# Fitting a nanobody to a GNAT-family N-acetylglutamate synthase

The target, from a gammaproteobacterial N-acetylglutamate synthase of the GNAT family: MNAPRPARMADASEIARLAGELGYPVDAATMVARLEALAADPRQCVCVIDREGALGGWIAVARRLSLEGGERVEITGLVVDSTVRRGGVGRSLAAAAEAWAREQGVGLVLVRSNVQRRASHPFYEGLGYVRNKSQHVYTRHLG

The starting binder, a nanobody (VHH): QVQLVESGGGLVQPGRSLRLSCAASGYTISDYAIAWYRQAPGKQRELVASIWDDGSSYYADSVKGRFTISRDNGKNTVYLQMNSLKPEDTAVYYCNVRWSNYWGQGTQVTVSS

Folding the sequences together gives this model.
């Protein structure tokens, strides 16, 4: 299995493909724009794993500050190609995120996992993450 | 093994120029983004400029118009041209493969009269 590497702009279409397979449709041009925005923010990091001429997965992380909790690193997205899920790709990407958090001087990594994705709990628990809470997401579109 | 080596730092008067170099080995710089960061004593390290695999570049507001990032793929080297230097630019400058833990050792830039 290849080691994680930093994402580059040339990865945009494969990052978009994997997001779409997970149910988040996005075209490559939109993904380029998103990567450019993340590139401008020093608190962001995107890593990928190569597999057989494509990407086996990607992880996006952000250093966040909250008034009540201080600094933490949040996994904002972790996508593994379904055809390679048993190859340790997700574990390897999570380890890269944790290494980046340590380099940032941040000792807490968190992830918000959709409760409907039942496979996520055994995955994160197997990595040593502890389930903290469940919460609802409320949205309002502003006109 | 990936190695990044900075050079070109020094002591200069305000208003003068310096050109920093970041030579890479074990890594093809045109495939990824290379960034310059700087850290003044007692301050957090800040992103100064980056150049990406598609040729796009980013600059911090404090250096826009004065600094230019470029690369020479034949020499596997990234440059930071720093013009109109100010005392506020005094720092150790580091090159880094953006979104990685690969860092150079740094080169000191001191701007003082």
């Amino acid at each position: 299995m290849n080691a994680p590497r930093p994402a580059r702009m040339a990865d945009a279409s494969e990052i978009a493909r994997l997001a779409g397979e997970l149910g988040y449709p996005v075209d490559a041009a939109t993904m380029v724009a998103r990567l450019e925005a993340l590139a401008a923010d020093p608190r962001q990091c995107v890593c990928v794993i190569d597999r057989e001429g494509a990407l086996g997965g990607w992880i996006a992380v952000a250093r966040r500050l909250s008034l009540e909790g201080g600094e933490r690193v949040e996994i904002t997205g972790l996508v593994v190609d379904s055809t390679v899920r048993r190859g340790g790709v997700g574990r390897s990407l999570a380890a890269a995120a944790e290494a980046w958090a340590r380099e940032q001087g941040v000792g807490l990594v968190l992830v918000r996992s959709n409760v409907q994705r039942r496979a996520s709990h055994p995955f994160y628990e197997g990595l040593g993450y502890v389930r903290n809470k469940s919460q609802h997401v409320y949205t309002r579109h502003l006109g | 093994q990936v190695q990044l080596v900075e050079s070109g730092g020094g002591l200069v008067q305000p208003g003068r120029s310096l050109r920093l170099s970041c030579a890479a080995s074990g890594y093809t710089i045109s495939d990824y983004a290379i960034a310059w960061y700087r850290q003044a004593p007692g301050k957090q390290r800040e992103l100064v400029a980056s150049i990406w695999d598609d040729g796009s570049s980013y600059y911090a507001d404090s250096v826009k118009g004065r600094f230019t990032i470029s690369r020479d793929n034949g020499k596997n080297t990234v440059y930071l041209q720093m013009n109109s230097l100010k005392p506020e630019d005094t720092a150790v400058y580091y090159c880094n493969v953006r979104w990685s833990n690969y860092w150079g050792q740094g080169t000191q830039v001191t701007v003082s009269s």

Residues are numbered sequentially along each chain, without an antibody numbering scheme. Every structure and outcome here is computed, and none comes from an assay.

The site spans the target's N-terminal stretch from R5 to A10, a helix, loop and strand running from L35 to V46, and another helix bearing W100, E103 and Q104. The nanobody's CDR1 starts out against the N-terminal stretch and its CDR2 around target M9, while CDR3 reaches across the site. Each trial mutates the running best, initially the starting design, and is compared with it.

## CDR2 and CDR3 across the site

Trial 1 makes D54Y + R98H, and this variant is predicted to bind far less tightly than the running best. Binder D54 lies against target M9, near the like charge of E36, while binder R98 hydrogen-bonds to the target backbone at A39 and D41. Tyrosine may be too bulky, or histidine too short to keep those bonds, but the variant has no reliable pose to show either.

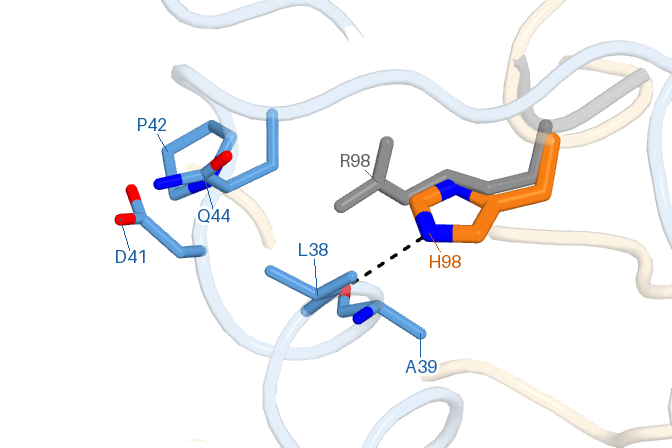
Binder R98H near target A39, D41 and Q44, with the old side chain in gray, the new one in orange and target residues in blue. The close-ups each come from a single predicted structure, whose polar contacts are dashed; some don't hold up in repeat predictions, and the text doesn't count them.

Trial 2 makes W52F + N101P, and affinity is estimated to be far lower. In the running best, W52 of CDR2 spans target M9 and A39, and N101 of CDR3 meets target E103. Phenylalanine offers less surface, and proline restricts the backbone of the loop. Either could matter, and the variant's placement is uncertain.

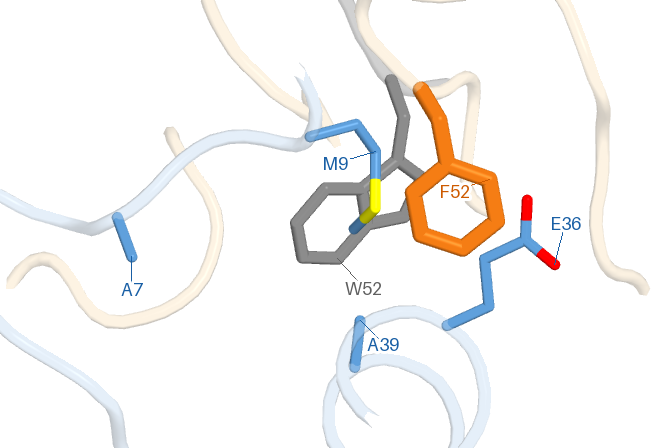
Binder W52F beside target A7, M9, E36 and A39.

With D54G + N101D in trial 3, the binder's modelled hold on the target is much weaker. No convincing complex emerges. Glycine removes the side chain that touches target M9, and aspartate brings a negative charge next to target E103, so lost packing and repulsion are both plausible.

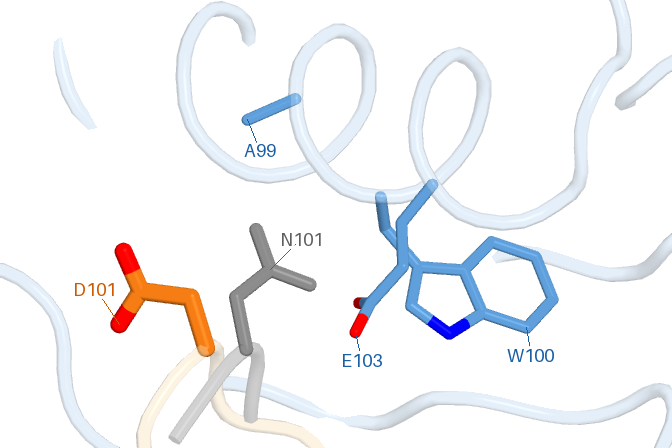
Binder N101D beside target A99, W100 and E103.

The D53E + V97Y variant of trial 4 is predicted to bind much less tightly. Binder D53 fits against target R8 and M9 and hydrogen-bonds to the backbone of M9 and A10. Such bonds demand precise geometry, which glutamate's extra carbon may spoil. However, tyrosine also adds bulk in CDR3, where V97 only grazes target P6, and there is no dependable pose to separate the explanations.

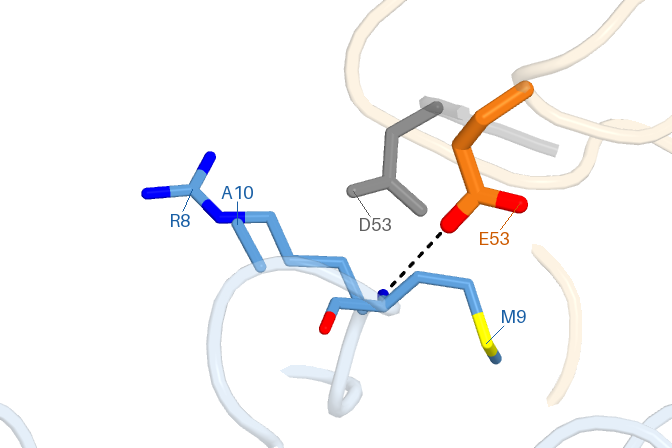
Binder D53E beside target R8, M9 and A10.

For Y27V + R98W in trial 5, estimated affinity falls far below that of the running best. Y27 in CDR1 has only a glancing contact with target P6, though its ring might support its own loop. Tryptophan replaces binder R98's flexible hydrogen-bond donor with a broad, rigid ring. Both explanations are tentative, since the variant cannot be placed with confidence.

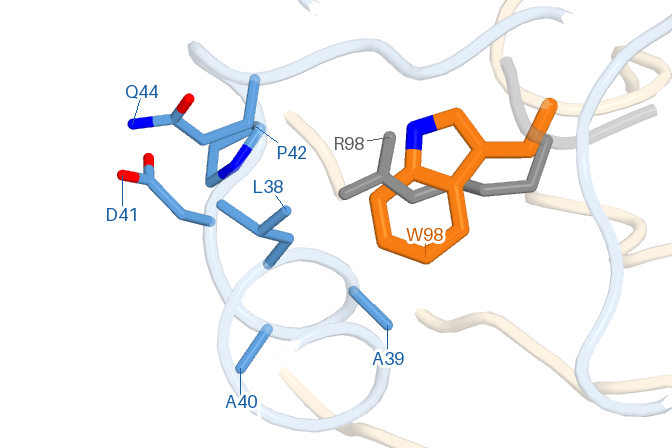
Binder R98W among target L38, A39, D41, P42 and Q44.

Trial 6 brings D54W + S100Y, and the computed hold is much weaker. Large aromatics replace small binder side chains next to target M9 and P6, respectively. Crowding is a reasonable guess, but the new contacts are unresolved.

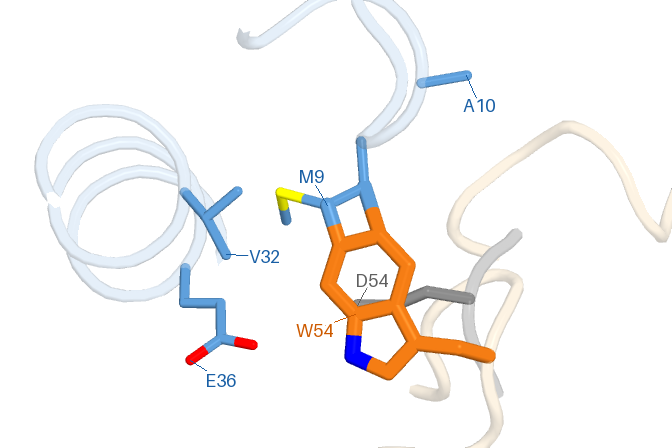
Binder D54W beside target M9, A10, V32 and E36.

Trial 7 makes D54T + W99F, and the variant is predicted to bind more tightly than the running best. Binder T54 keeps the contact with target M9 without placing a negative charge near E36. In CDR3, F99 occupies the same largely hydrophobic pocket as the tryptophan, formed by target A7, L35, L38, A39, C45 and V46. It gives up the hydrogen bond to the backbone of target Q44 but rests against that residue and P6.

Elsewhere, binder Y37, L47 and W52 gain contacts with target P42, A40 and R8, respectively. The binder's framework lets go of target E103, losing the R45 salt bridge and the W103 hydrogen bond and packing. Reduced repulsion or a better-seated ring may outweigh these losses. Both mutations enter the running best.

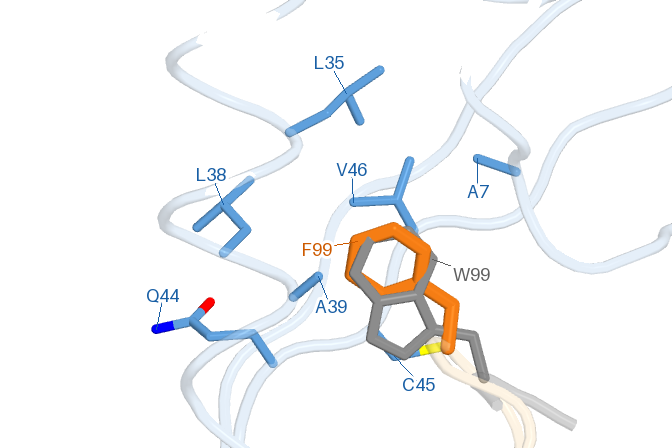
Binder W99F among target A7, L35, L38, A39, C45 and V46.

With R98H + S100T in trial 8, estimated affinity is higher. Binder R98 at this point hydrogen-bonds to the target backbone at A39, D41 and Q44, whereas H98 retains only the bond and packing at A39. Binder T100, with its extra methyl group, settles against target P6, which serine merely brushes. Binder N101 switches its hydrogen bond from target W100 to E103, and binder F99 loses touch with target P6 and Q44.

Both mutations are carried forward. R98H is also part of the losing pair in trial 1, which shows why a pair's outcome cannot be assigned to one member.

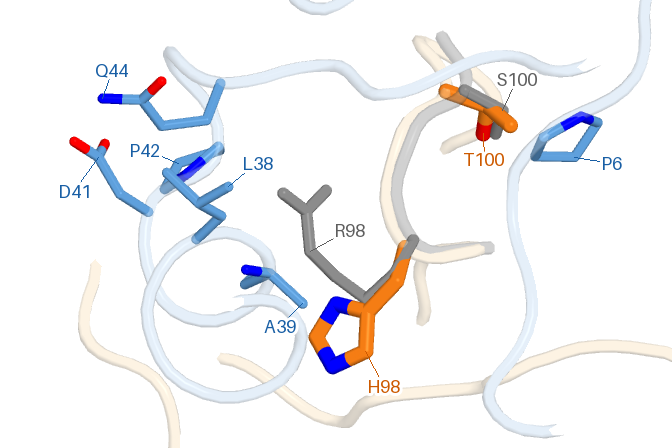
Binder R98H + S100T near target P6, A39, D41 and Q44.

## CDR1 and the pocket under CDR3

Trial 9 makes Y32L + F99R, and the predicted hold is far weaker. Binder Y32 lies along target R5, P6 and R8, a surface that leucine would probably cover less well. Arginine would bring a charge into the hydrophobic pocket, where shedding its water is costly. This is chemical inference, as no trustworthy pose is found.

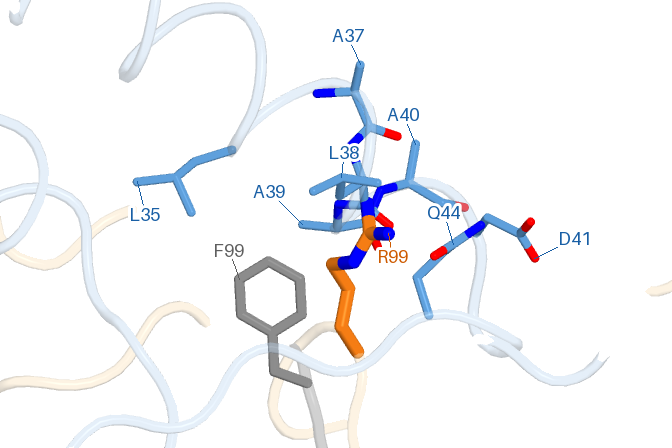
Binder F99R near target L35, L38, A39 and Q44, with the variant overlaid on the earlier design's pose.

The Y32Q + F99I variant of trial 10 is expected to bind far less tightly. Its position on the target is also uncertain. Isoleucine is hydrophobic but smaller than phenylalanine and branched, so the pocket may need a flat ring. Yet both this trial and the previous one remove binder Y32, which could equally account for the losses.

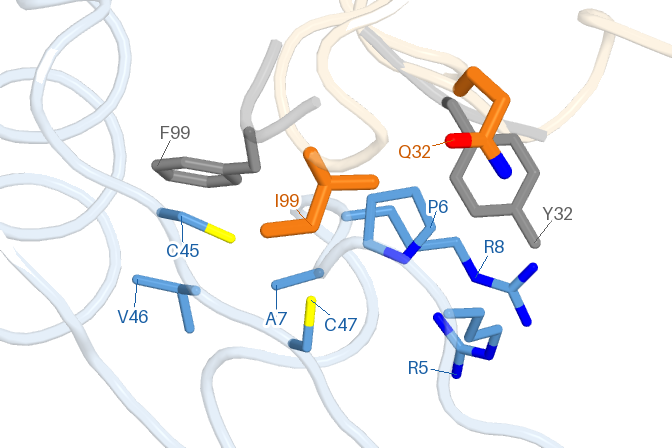
Binder Y32Q + F99I near target R5, P6, R8, C45 and V46, with the variant overlaid on the earlier design's pose.

## The target helix at E36 and A39

Trial 11 makes Y58I + H98I, and affinity is estimated to exceed that of the running best. Y58 in CDR2, initially against target A40, by now has no consistent partner, whereas I58 rests on target E36. Binder I98 keeps the packing on target A39 without histidine's hydrogen bond, and binder W52 loses a contact with target L35. Nonpolar fit along this helix may matter more than that bond, though neither mutation is tested alone. Both join the running best.

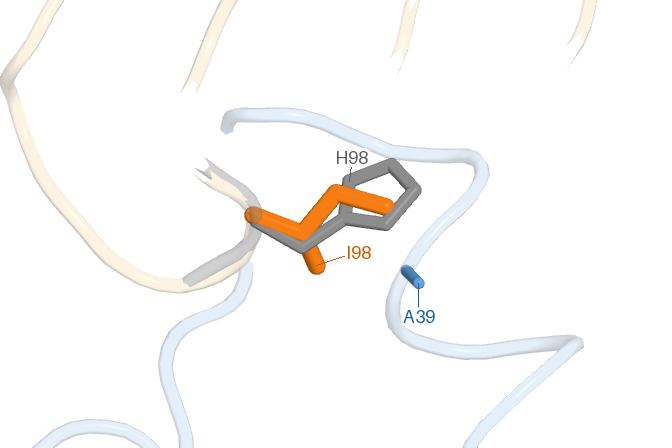
Binder H98I beside target A39.

With I98R + T100A in trial 12, the modelled hold is much weaker. Binder R98 recovers its bonds to the target backbone at A39, D41 and Q44, and binder A100 still touches target P6, now joined by F99. Binder I58 loses its contact with target E36. These changes do not readily explain so large a drop, but they show that added hydrogen bonds do not guarantee a better design.

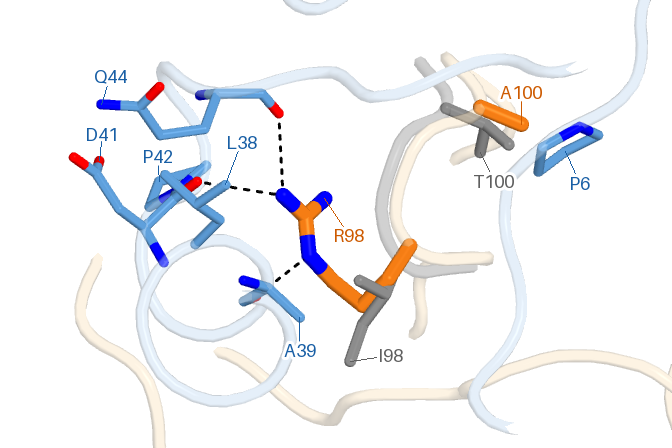
Binder I98R + T100A near target P6, A39, D41 and Q44.

## Around target P6 and E103

Trial 13 makes A33I + T100S, and the variant is predicted to bind less tightly. In CDR1, I33 reaches target M9, where alanine has no stable contact, and binder D31 gains a salt bridge to target R8. Binder S100 stays on target P6, which binder V97 now meets too. In the framework, however, Y37 loses its hydrogen bond to the backbone of target A39 and its contact with P42, while L47 leaves target A40. The gains at CDR1 may come at the framework's expense.

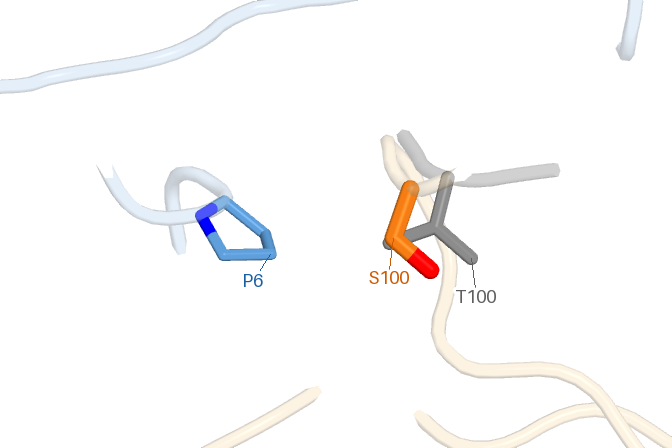
Binder T100S beside target P6.

For T100Y + N101V in trial 14, estimated affinity is far lower. Binder Y100 remains on target P6. Binder V101 touches target W100 and E103 but cannot make asparagine's hydrogen bonds to E103 and Q104. Binder V97 and F99 pick up target P6, and binder Y102 picks up target E103, yet framework Y37 again parts from target A39 and P42. The extra packing apparently fails to repay these losses.

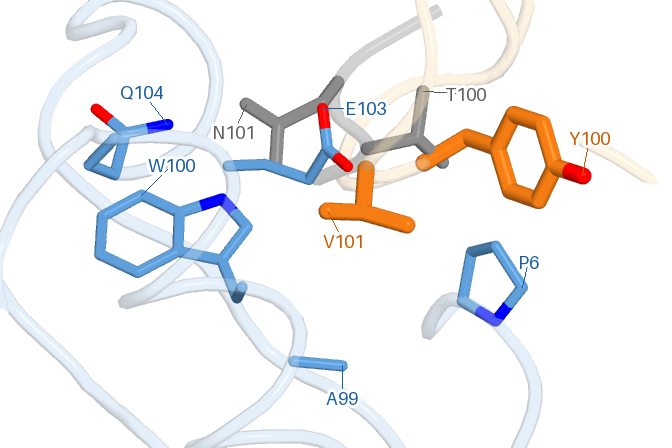
Binder T100Y + N101V near target P6, W100, E103 and Q104.

## The target backbone at M9 and A10

Trial 15 makes Y27H + D53R, and the computed hold is far weaker. No clear pose results. Binder Y27 only skims target P6, so suspicion falls on position 53. Aspartate can accept hydrogen bonds from the backbone of target M9 and A10, whereas arginine is a long donor that would put positive charge near target R8.

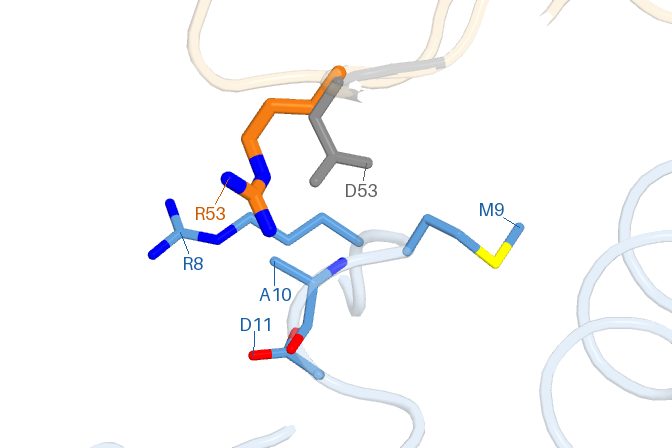
Binder D53R near target R8, M9, A10 and D11, with the variant overlaid on the earlier design's pose.

The D53Y + I58R variant of trial 16 is predicted to bind much less tightly. Arginine at binder position 58 might seem a good partner for target E36, but there is no reliable complex to show such a pairing. Tyrosine probably cannot reproduce binder D53's compact fit to the target backbone. Every variant that replaces this aspartate fares badly, though always with a second mutation.

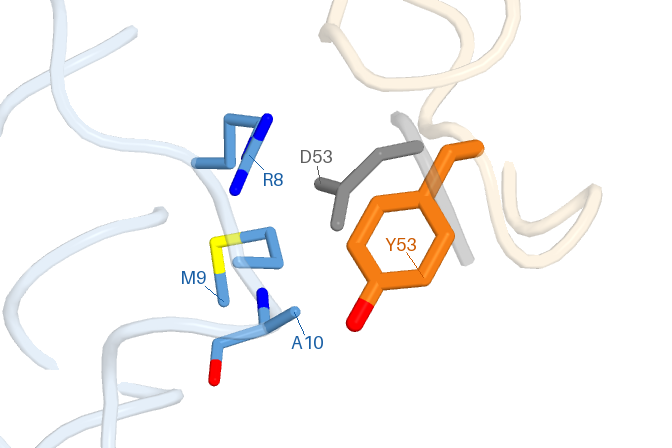
Binder D53Y beside target R8, M9 and A10.

## The whole interface

The best design overall comes from trial 11. It carries D54T + Y58I + R98I + W99F + S100T relative to the start and is predicted to bind far more tightly, with a confidently modelled interface.

Its sequence: QVQLVESGGGLVQPGRSLRLSCAASGYTISDYAIAWYRQAPGKQRELVASIWDTGSSIYADSVKGRFTISRDNGKNTVYLQMNSLKPEDTAVYYCNVIFTNYWGQGTQVTVSS

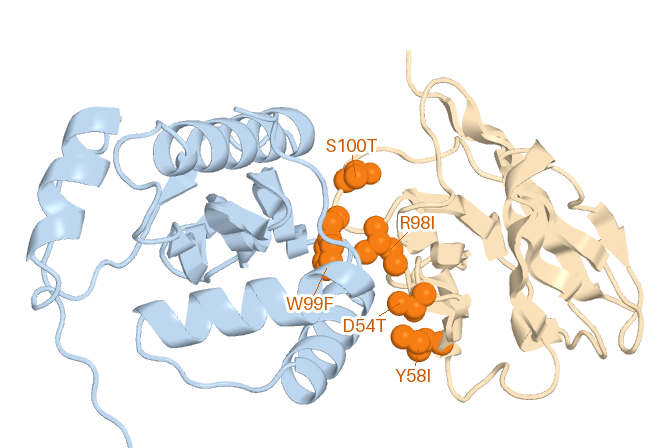
The whole final complex, with the target in pale blue, the binder in pale orange and the side chains that differ from the start as orange spheres.

The predictions favor an aromatic ring at binder position 99, phenylalanine in the best design, in the pocket between target A7, L35, L38 and V46. They also favor a short hydrogen-bond acceptor, binder D53, against the backbone of target M9 and A10. Binder aromatics Y32 and W52 cover the neighboring surface around target P6 and M9.

Around this core, the favored binder side chains are modest in size and uncharged: T54 on target M9, I58 on target E36, I98 on target A39 and T100 on target P6. A neutral amide at binder 101 bonds to target E103 and Q104, while framework Y37, L47 and W103 support the interface around target A39, A40 and P42.

Because the mutations come in pairs, each preference remains an inference. Taken together, the predictions argue against replacing binder D53, removing the rings at 32 and 99 together, placing large aromatics at 54 or 100, exchanging N101 for proline, aspartate or valine, and gaining loop contacts at the cost of those made by Y37.